User: How does a nanobody grip a mostly helical surface where exposed aromatic rings sit among charged side chains? The target is thiamine biosynthesis protein S from Rhodophyta.

Target: MNYLYLKIAGMNISCKTESKKISVEINGESFNCVSPISLYSLLEYLDFNISTVIIEHNATIISHENLYFVELKNNDKVEVVTIVGGG

Starting nanobody: EVQLVESGGGLVQPGGSLTLSCAASGFSLEYSRSAWYRQAPGKKRELVAGIHYDGSKDYADSVKGRFTISRDNAKNSVYLQMNSLRAEDTAVYYCAAKDRSEDDDDGDIYWGQGTLVTVSS

Predicted starting complex, target first:
Amino acid sequence: MNYLYLKIAGMNISCKTESKKISVEINGESFNCVSPISLYSLLEYLDFNISTVIIEHNATIISHENLYFVELKNNDKVEVVTIVGGG
Amino acid sequence: EVQLVESGGGLVQPGGSLTLSCAASGFSLEYSRSAWYRQAPGKKRELVAGIHYDGSKDYADSVKGRFTISRDNAKNSVYLQMNSLRAEDTAVYYCAAKDRSEDDDDGDIYWGQGTLVTVSS
């Protein structure tokens, strides 16, 4: 187990690794979030309308019903394709 | 043997309330992501609510403020409290869960057989 001393947090104590911050690329843009987080939760936070999109996670198309069970990891790549029609 | 068994479905009037239960055996919900899904006739199965192993919750926009998911680790069960029910909530409701330790892409998601909820006057 590795102990990290974090001066940025303003604490001079020995502690275990805290909540993981991860970076996820969505449509070519990087977003920082705190693990654990599901793909469903990130897309909802970013205000995507899940019912109108096709979602690809690390080159795999993820069905809408499985989004909640996709745990995001650092450096994951997500592509969201909006199906935009006249109605 | 892994098993999820839903119960509590039935016929209810619009504006009414119903509580669904899902009892798990063969694995622990405490270390799993759990969710309720529903499938209305002619539609694809959709997420209704989910509860993470750290206790955080997610809801579909269509049910926010009306439905509440909860988990009782001692009973190895997850619940869905449904209030202010509407005709469009009519569906077969499924309990689903996935073990924390499995990767998402090809890991097993366990499903129950479903319980029917009918909202009709």

Advisor: It has to cover the rings while giving nearby charges partners or water. Here binder Arg33 lies against target Tyr68 and Phe69 and pairs with target Glu71, numbering each chain sequentially. All structures and binding changes here are computed, not measured.

User: Evaluate binder mutations Ala97→Met and Ile109→Leu in CDR3: better, worse or equivalent? Ala97 grazes target Phe69; Ile109 rests on target Asn66 and Phe69.

Advisor: Predicted equivalent, so the start remains the working design. Both replacements keep those contacts, suggesting little added grip. The pose shifts, and binder Arg45 loses its salt bridge to target Glu65.

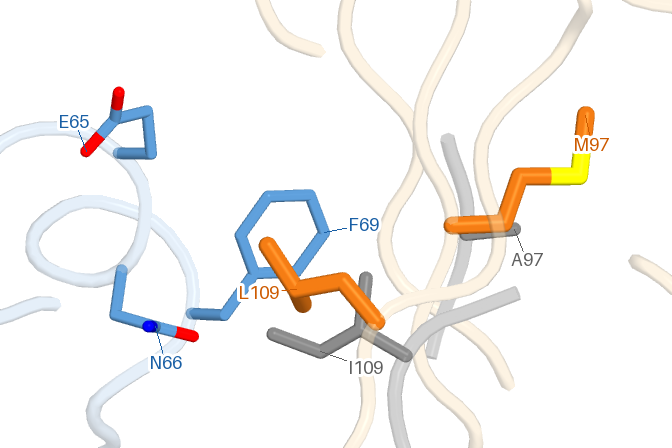
Ile109→Leu and Ala97→Met near target Glu65, Asn66 and Phe69, with old side chains gray, new ones orange and target residues blue. Dashes in these pictures mark polar contacts in a single prediction; only those that persist from model to model count as bonds in the text.

User: Do Asp54→Asn and Arg100→Met enhance affinity? Asp54, in CDR2, brushes target Pro36; Arg100, in CDR3, has no stable partner.

Advisor: Yes, predicted affinity rises, and both carry forward. In a shifted pose, Met100 meets target Glu71, while Asn54 still brushes Pro36. The added packing may help, though neither mutation is tested alone.

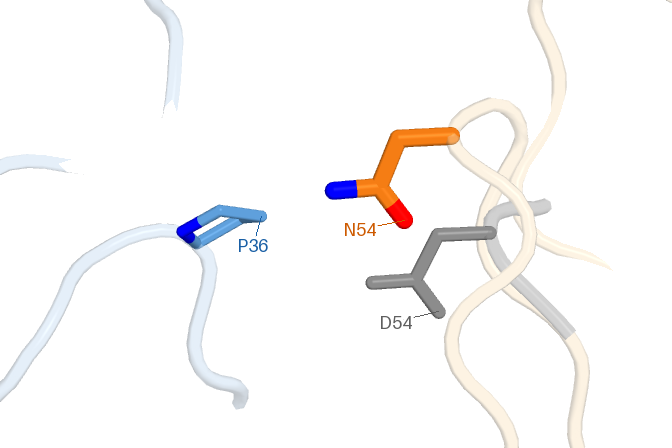
Asp54→Asn beside target Pro36.

User: Do Ser34→Ile in CDR1 and Gly50→Ile in CDR2 tighten or loosen the complex? Both original residues skim target Tyr68.

Advisor: They loosen the modelled complex greatly, leaving no reliable pose. Branched side chains may not fit beside that ring.

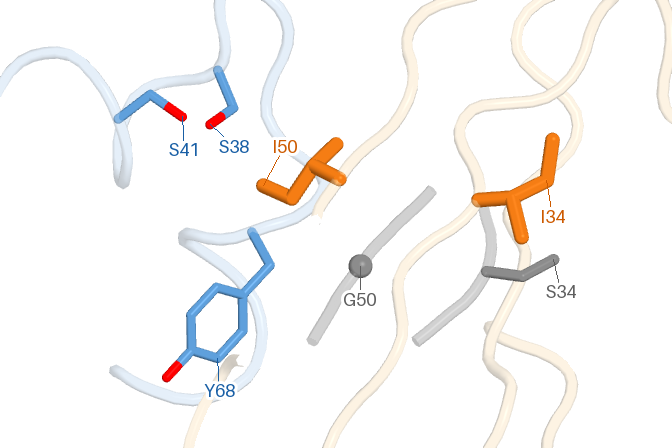
Gly50→Ile and Ser34→Ile near target Ser38, Ser41 and Tyr68.

User: Evaluate Lys98→Trp with Asp104→Glu in CDR3. Lys98 lies against target Phe69 and hydrogen-bonds to its backbone; Asp104 pairs with target Lys73.

Advisor: A far worse predicted binder, with no trustworthy placement. A rigid indole probably cannot substitute for lysine's flexible chain and amine, though Glu104 may contribute.

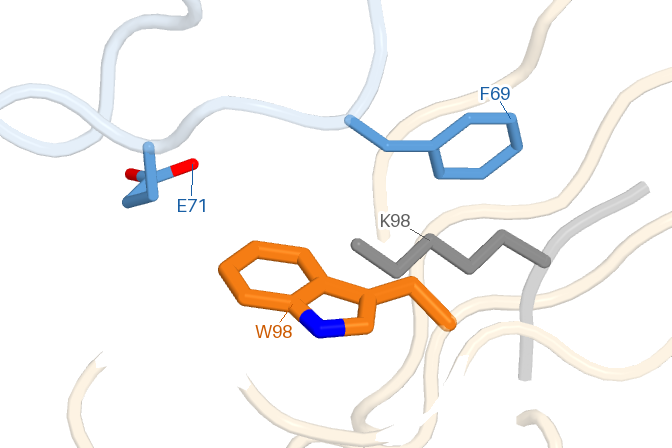
Lys98→Trp near target Phe69 and Glu71.

User: Do Ile51→Glu and Asp105→Phe enhance affinity? Ile51's backbone hydrogen-bonds to target Tyr68; Asp105 grazes target Glu71.

Advisor: No, predicted affinity is comparable, and neither is kept. Glu51 retains the bond, which needs no particular side chain. The pose shifts and Phe105 reaches target Lys73, without evident benefit.

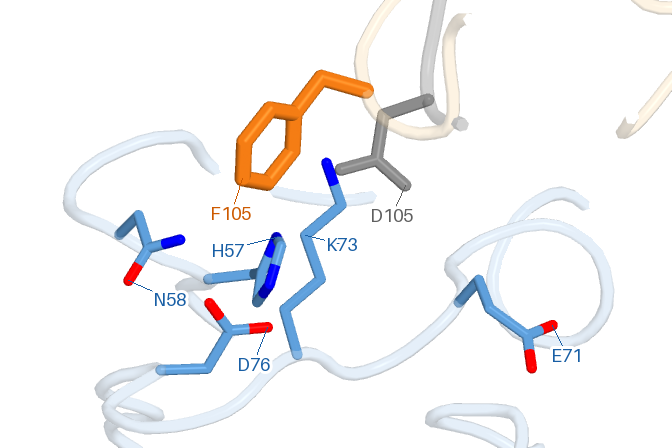
Asp105→Phe near target His57, Glu71 and Lys73.

User: Does Ile51→Leu with Lys98→Asp tighten or loosen things? The old residues hydrogen-bond to target Tyr68 and Phe69, respectively.

Advisor: The computed complex is much looser, its geometry uncertain. Aspartate is short, cannot donate lysine's hydrogen bond and may be repelled by target Glu71. Leu51 could also matter.

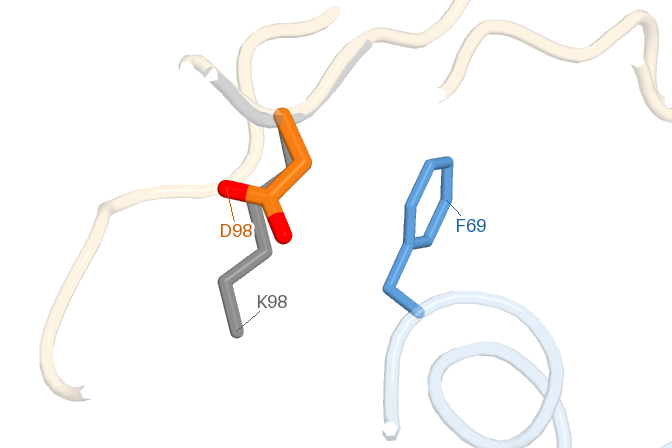
Lys98→Asp near target Phe69, with the variant overlaid on the earlier pose.

User: Evaluate Gly50→Met with Ile109→Leu. Gly50 skims target Tyr68; Ile109 contacts target Asn66 and Phe69.

Advisor: Predicted binding is far worse, with no dependable pose. Leu109 is tolerated in the first step, so suspicion falls on bulk at position 50.

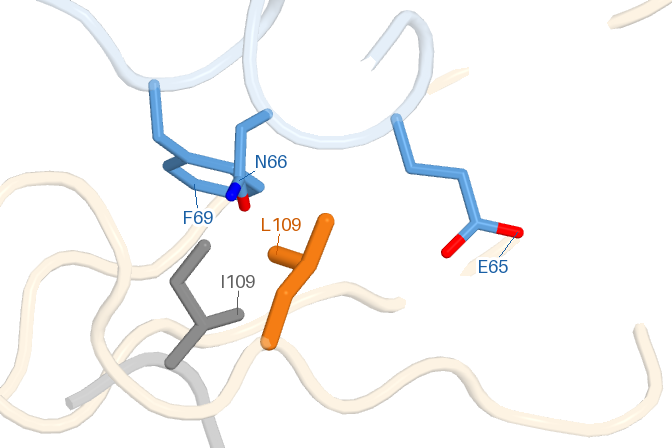
Ile109→Leu near target Glu65, Asn66 and Phe69.

User: Is affinity enhanced by Asp104→Ser and Asp108→Glu? Asp104 forms a salt bridge with target Lys73; Asp108 has no lasting contact.

Advisor: No, it is expected to be comparable, and the working design stands. Neither new residue engages the target steadily, so that bridge seems dispensable, as exposed ion pairs often are.

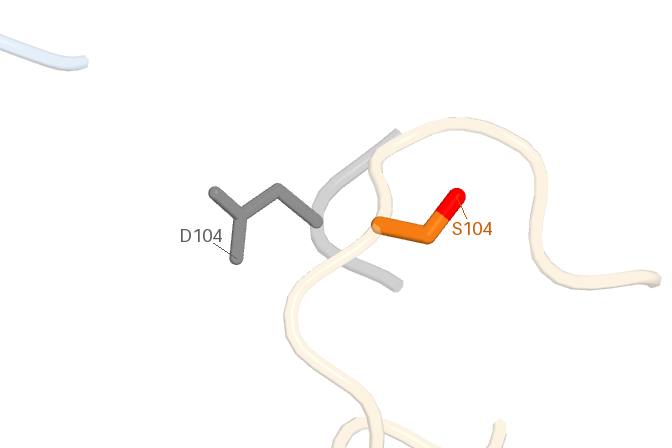
Asp104→Ser, with the old binder overlaid on the new pose.

User: Tighter or looser with Ile51→Leu and Ile109→Phe? Ile51's backbone bonds to target Tyr68; Ile109 sits against target Asn66 and Phe69.

Advisor: Much looser in the model, with no credible arrangement. A ring at 109 may crowd Phe69, but Leu51 appears in another large loss and cannot be cleared.

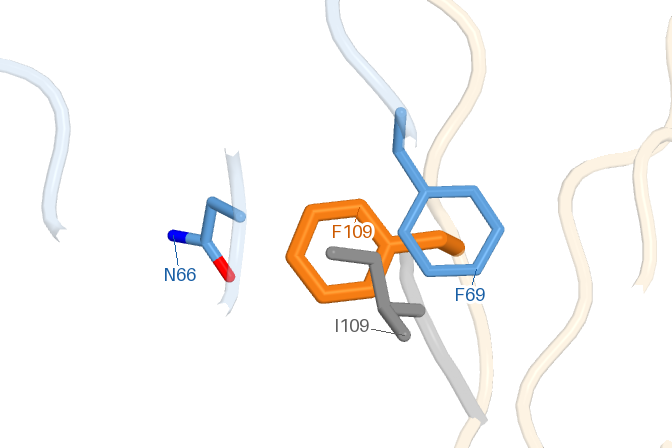
Ile109→Phe beside target Asn66 and Phe69.

User: Evaluate Ser34→Val with Gly50→Met, where both old residues lightly touch target Tyr68.

Advisor: A far worse predicted binder, without a reliable pose. Every step enlarging Gly50 fares badly, which suggests tight space, although each includes another mutation.

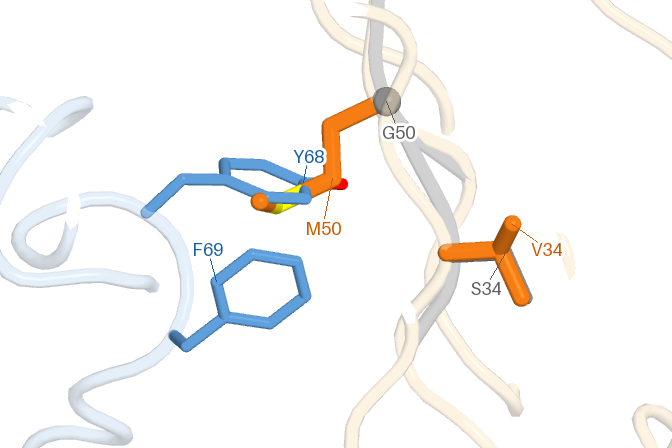
Gly50→Met and Ser34→Val overlaid on the earlier pose, near target Tyr68 and Phe69.

User: Do Asp58→Phe and Lys98→Asn enhance affinity? Asp58, in CDR2, hydrogen-bonds to target Ser41 and touches Tyr68; Lys98 bonds to target Phe69's backbone.

Advisor: No, predicted affinity is diminished. The pose shifts, Phe58 leans on target Tyr40, and Asn98 still touches Phe69. Both hydrogen bonds vanish, plausibly explaining the decline.

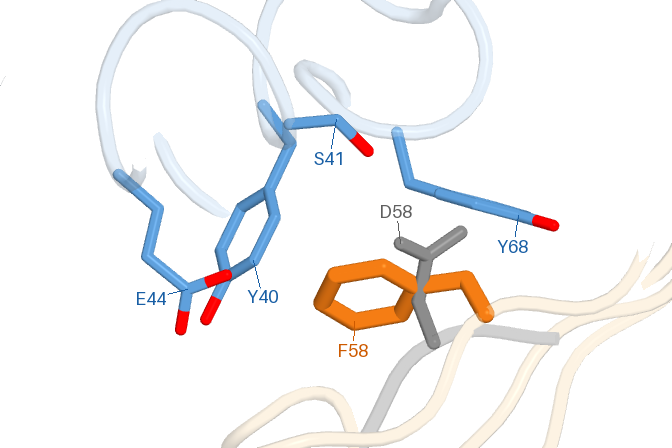
Asp58→Phe near target Tyr40, Ser41, Glu44 and Tyr68.

User: Do His52→Asn and Asp105→Pro tighten or loosen the complex? His52 rests on target Pro36; Asp105 grazes target Glu71.

Advisor: They tighten the modelled complex and join the working design. Asn52 only brushes target Pro36 and Tyr68, and Pro105 has no steady partner. However, the pose shifts, and binder Tyr53 now meets Pro36 and hydrogen-bonds to Glu71, so the benefit may be indirect.

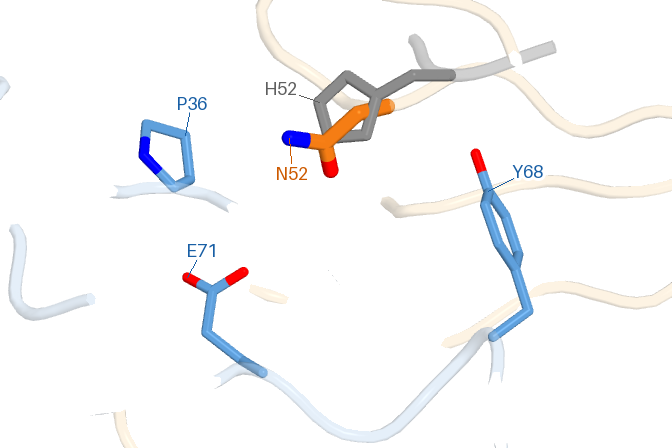
His52→Asn near target Pro36, Tyr68 and Glu71.

User: Evaluate Ser56→Gly in CDR2 with Ser101→Ile in CDR3. Ser56 skims target Tyr68; Ser101 skims target Tyr3 and Tyr5.

Advisor: A better predicted binder, so both are kept. Ile101 settles on target Ala9 and Ile13, while Gly56 still skims Tyr68. Binder Tyr31, Tyr53 and Asn54 gain contacts with target Ile13, Lys16 and Thr17, respectively. Covering that helix's nonpolar patch probably helps, though Gly56 may share the credit.

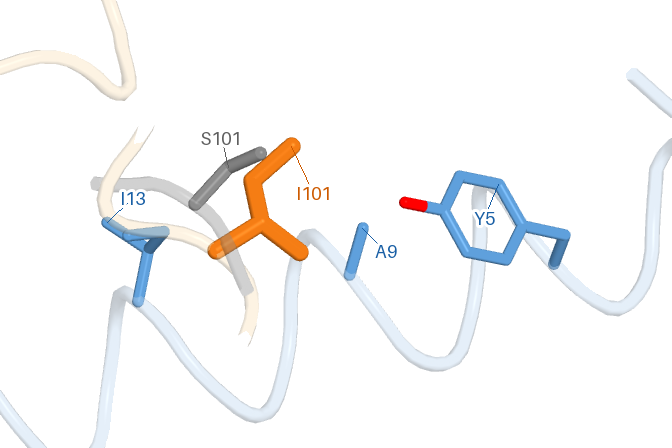
Ser101→Ile near target Tyr5, Ala9 and Ile13.

User: Do Asn54→Leu and Ile101→Arg enhance affinity? Asn54 contacts target Thr17 and Pro36; Ile101 covers target Ala9 and Ile13.

Advisor: No, computed affinity falls. In a shifted pose, Leu54 keeps only Pro36, Arg101 finds no stable partner, and binder Tyr31 leaves Ile13. A charged group likely suits that patch poorly.

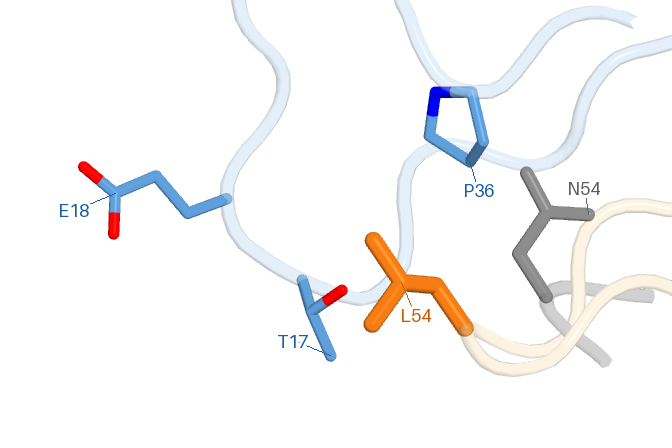
Asn54→Leu near target Thr17, Glu18 and Pro36.

User: Tighter or looser with Arg33→Asp and Ile109→Leu? Arg33, in CDR1, touches target Ser38, Tyr68 and Phe69 and pairs with Glu71; Ile109 contacts target Asn66 and Phe69.

Advisor: Far looser by prediction, with no convincing pose. Given the earlier tolerance of Leu109, the likelier cause is Asp33, which would sacrifice packing and face Glu71 with a like charge.

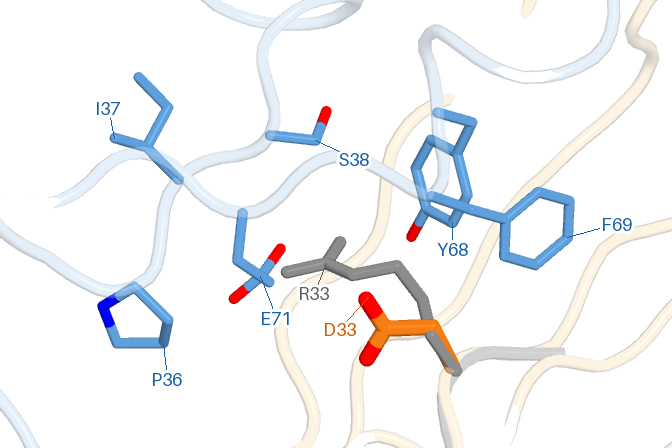
Arg33→Asp near target Ser38, Tyr68, Phe69 and Glu71.

User: Evaluate Asn54→Leu with Met100→Gln. Asn54 touches target Thr17 and Pro36; Met100 rests on target Glu71, and its backbone hydrogen-bonds to target Lys16.

Advisor: A worse predicted binder. Leu54 keeps both neighbours, but Gln100 disengages and binder Tyr53 loses Glu71. Methionine's nonpolar chain may brace this region, although Leu54 also features in an earlier loss.

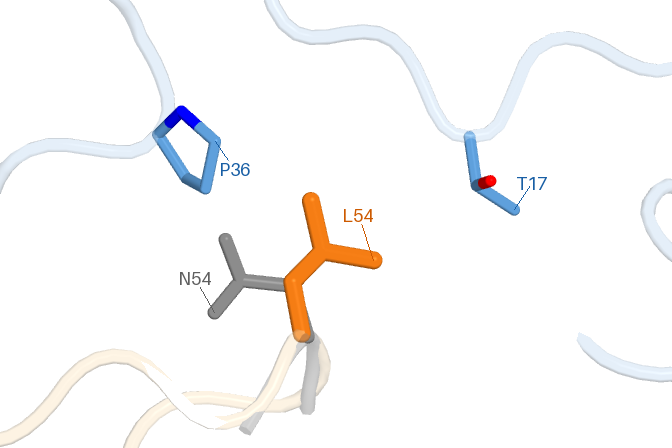
Asn54→Leu beside target Thr17 and Pro36.

User: Which design is best overall?

Advisor: The one carrying His52→Asn, Asp54→Asn, Ser56→Gly, Arg100→Met, Ser101→Ile and Asp105→Pro. It is predicted to bind far better than the start, with a confidently modelled interface.

Final nanobody: EVQLVESGGGLVQPGGSLTLSCAASGFSLEYSRSAWYRQAPGKKRELVAGINYNGGKDYADSVKGRFTISRDNAKNSVYLQMNSLRAEDTAVYYCAAKDMIEDDPDGDIYWGQGTLVTVSS

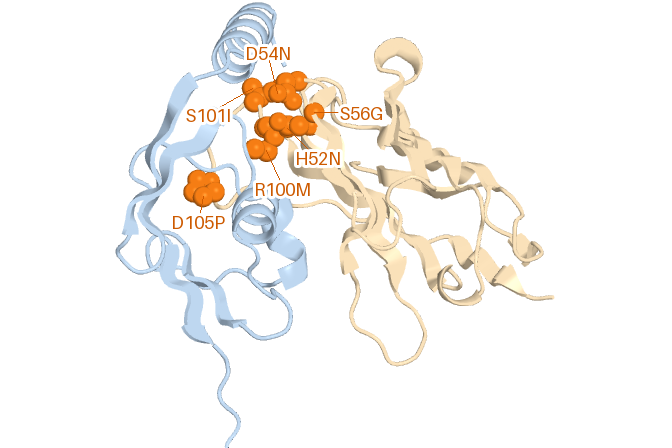
The final complex, with the target pale blue, the binder pale orange and side chains that differ from the start as orange spheres.

User: What does this target want from a binder?

Advisor: The predictions favor a close fit around target Tyr68 and Phe69. On the binder, that means long, positive Arg33 and Lys98, hydrogen-bonding Asp58, tiny Gly50 and an aliphatic residue at 109. Framework Tyr37, Leu47 and Trp111 also line the interface but are untested.

They also favor nonpolar binder Met100 and Ile101, the latter covering target Ala9 and Ile13, with binder Tyr53 and Asn54 around target Pro36. They disfavor bulk at binder positions 34 and 50, acids at 33 or 98, rings at 58, 98 or 109, and leucine at 51 or 54. Because the mutations come in pairs, each single-position preference remains an inference.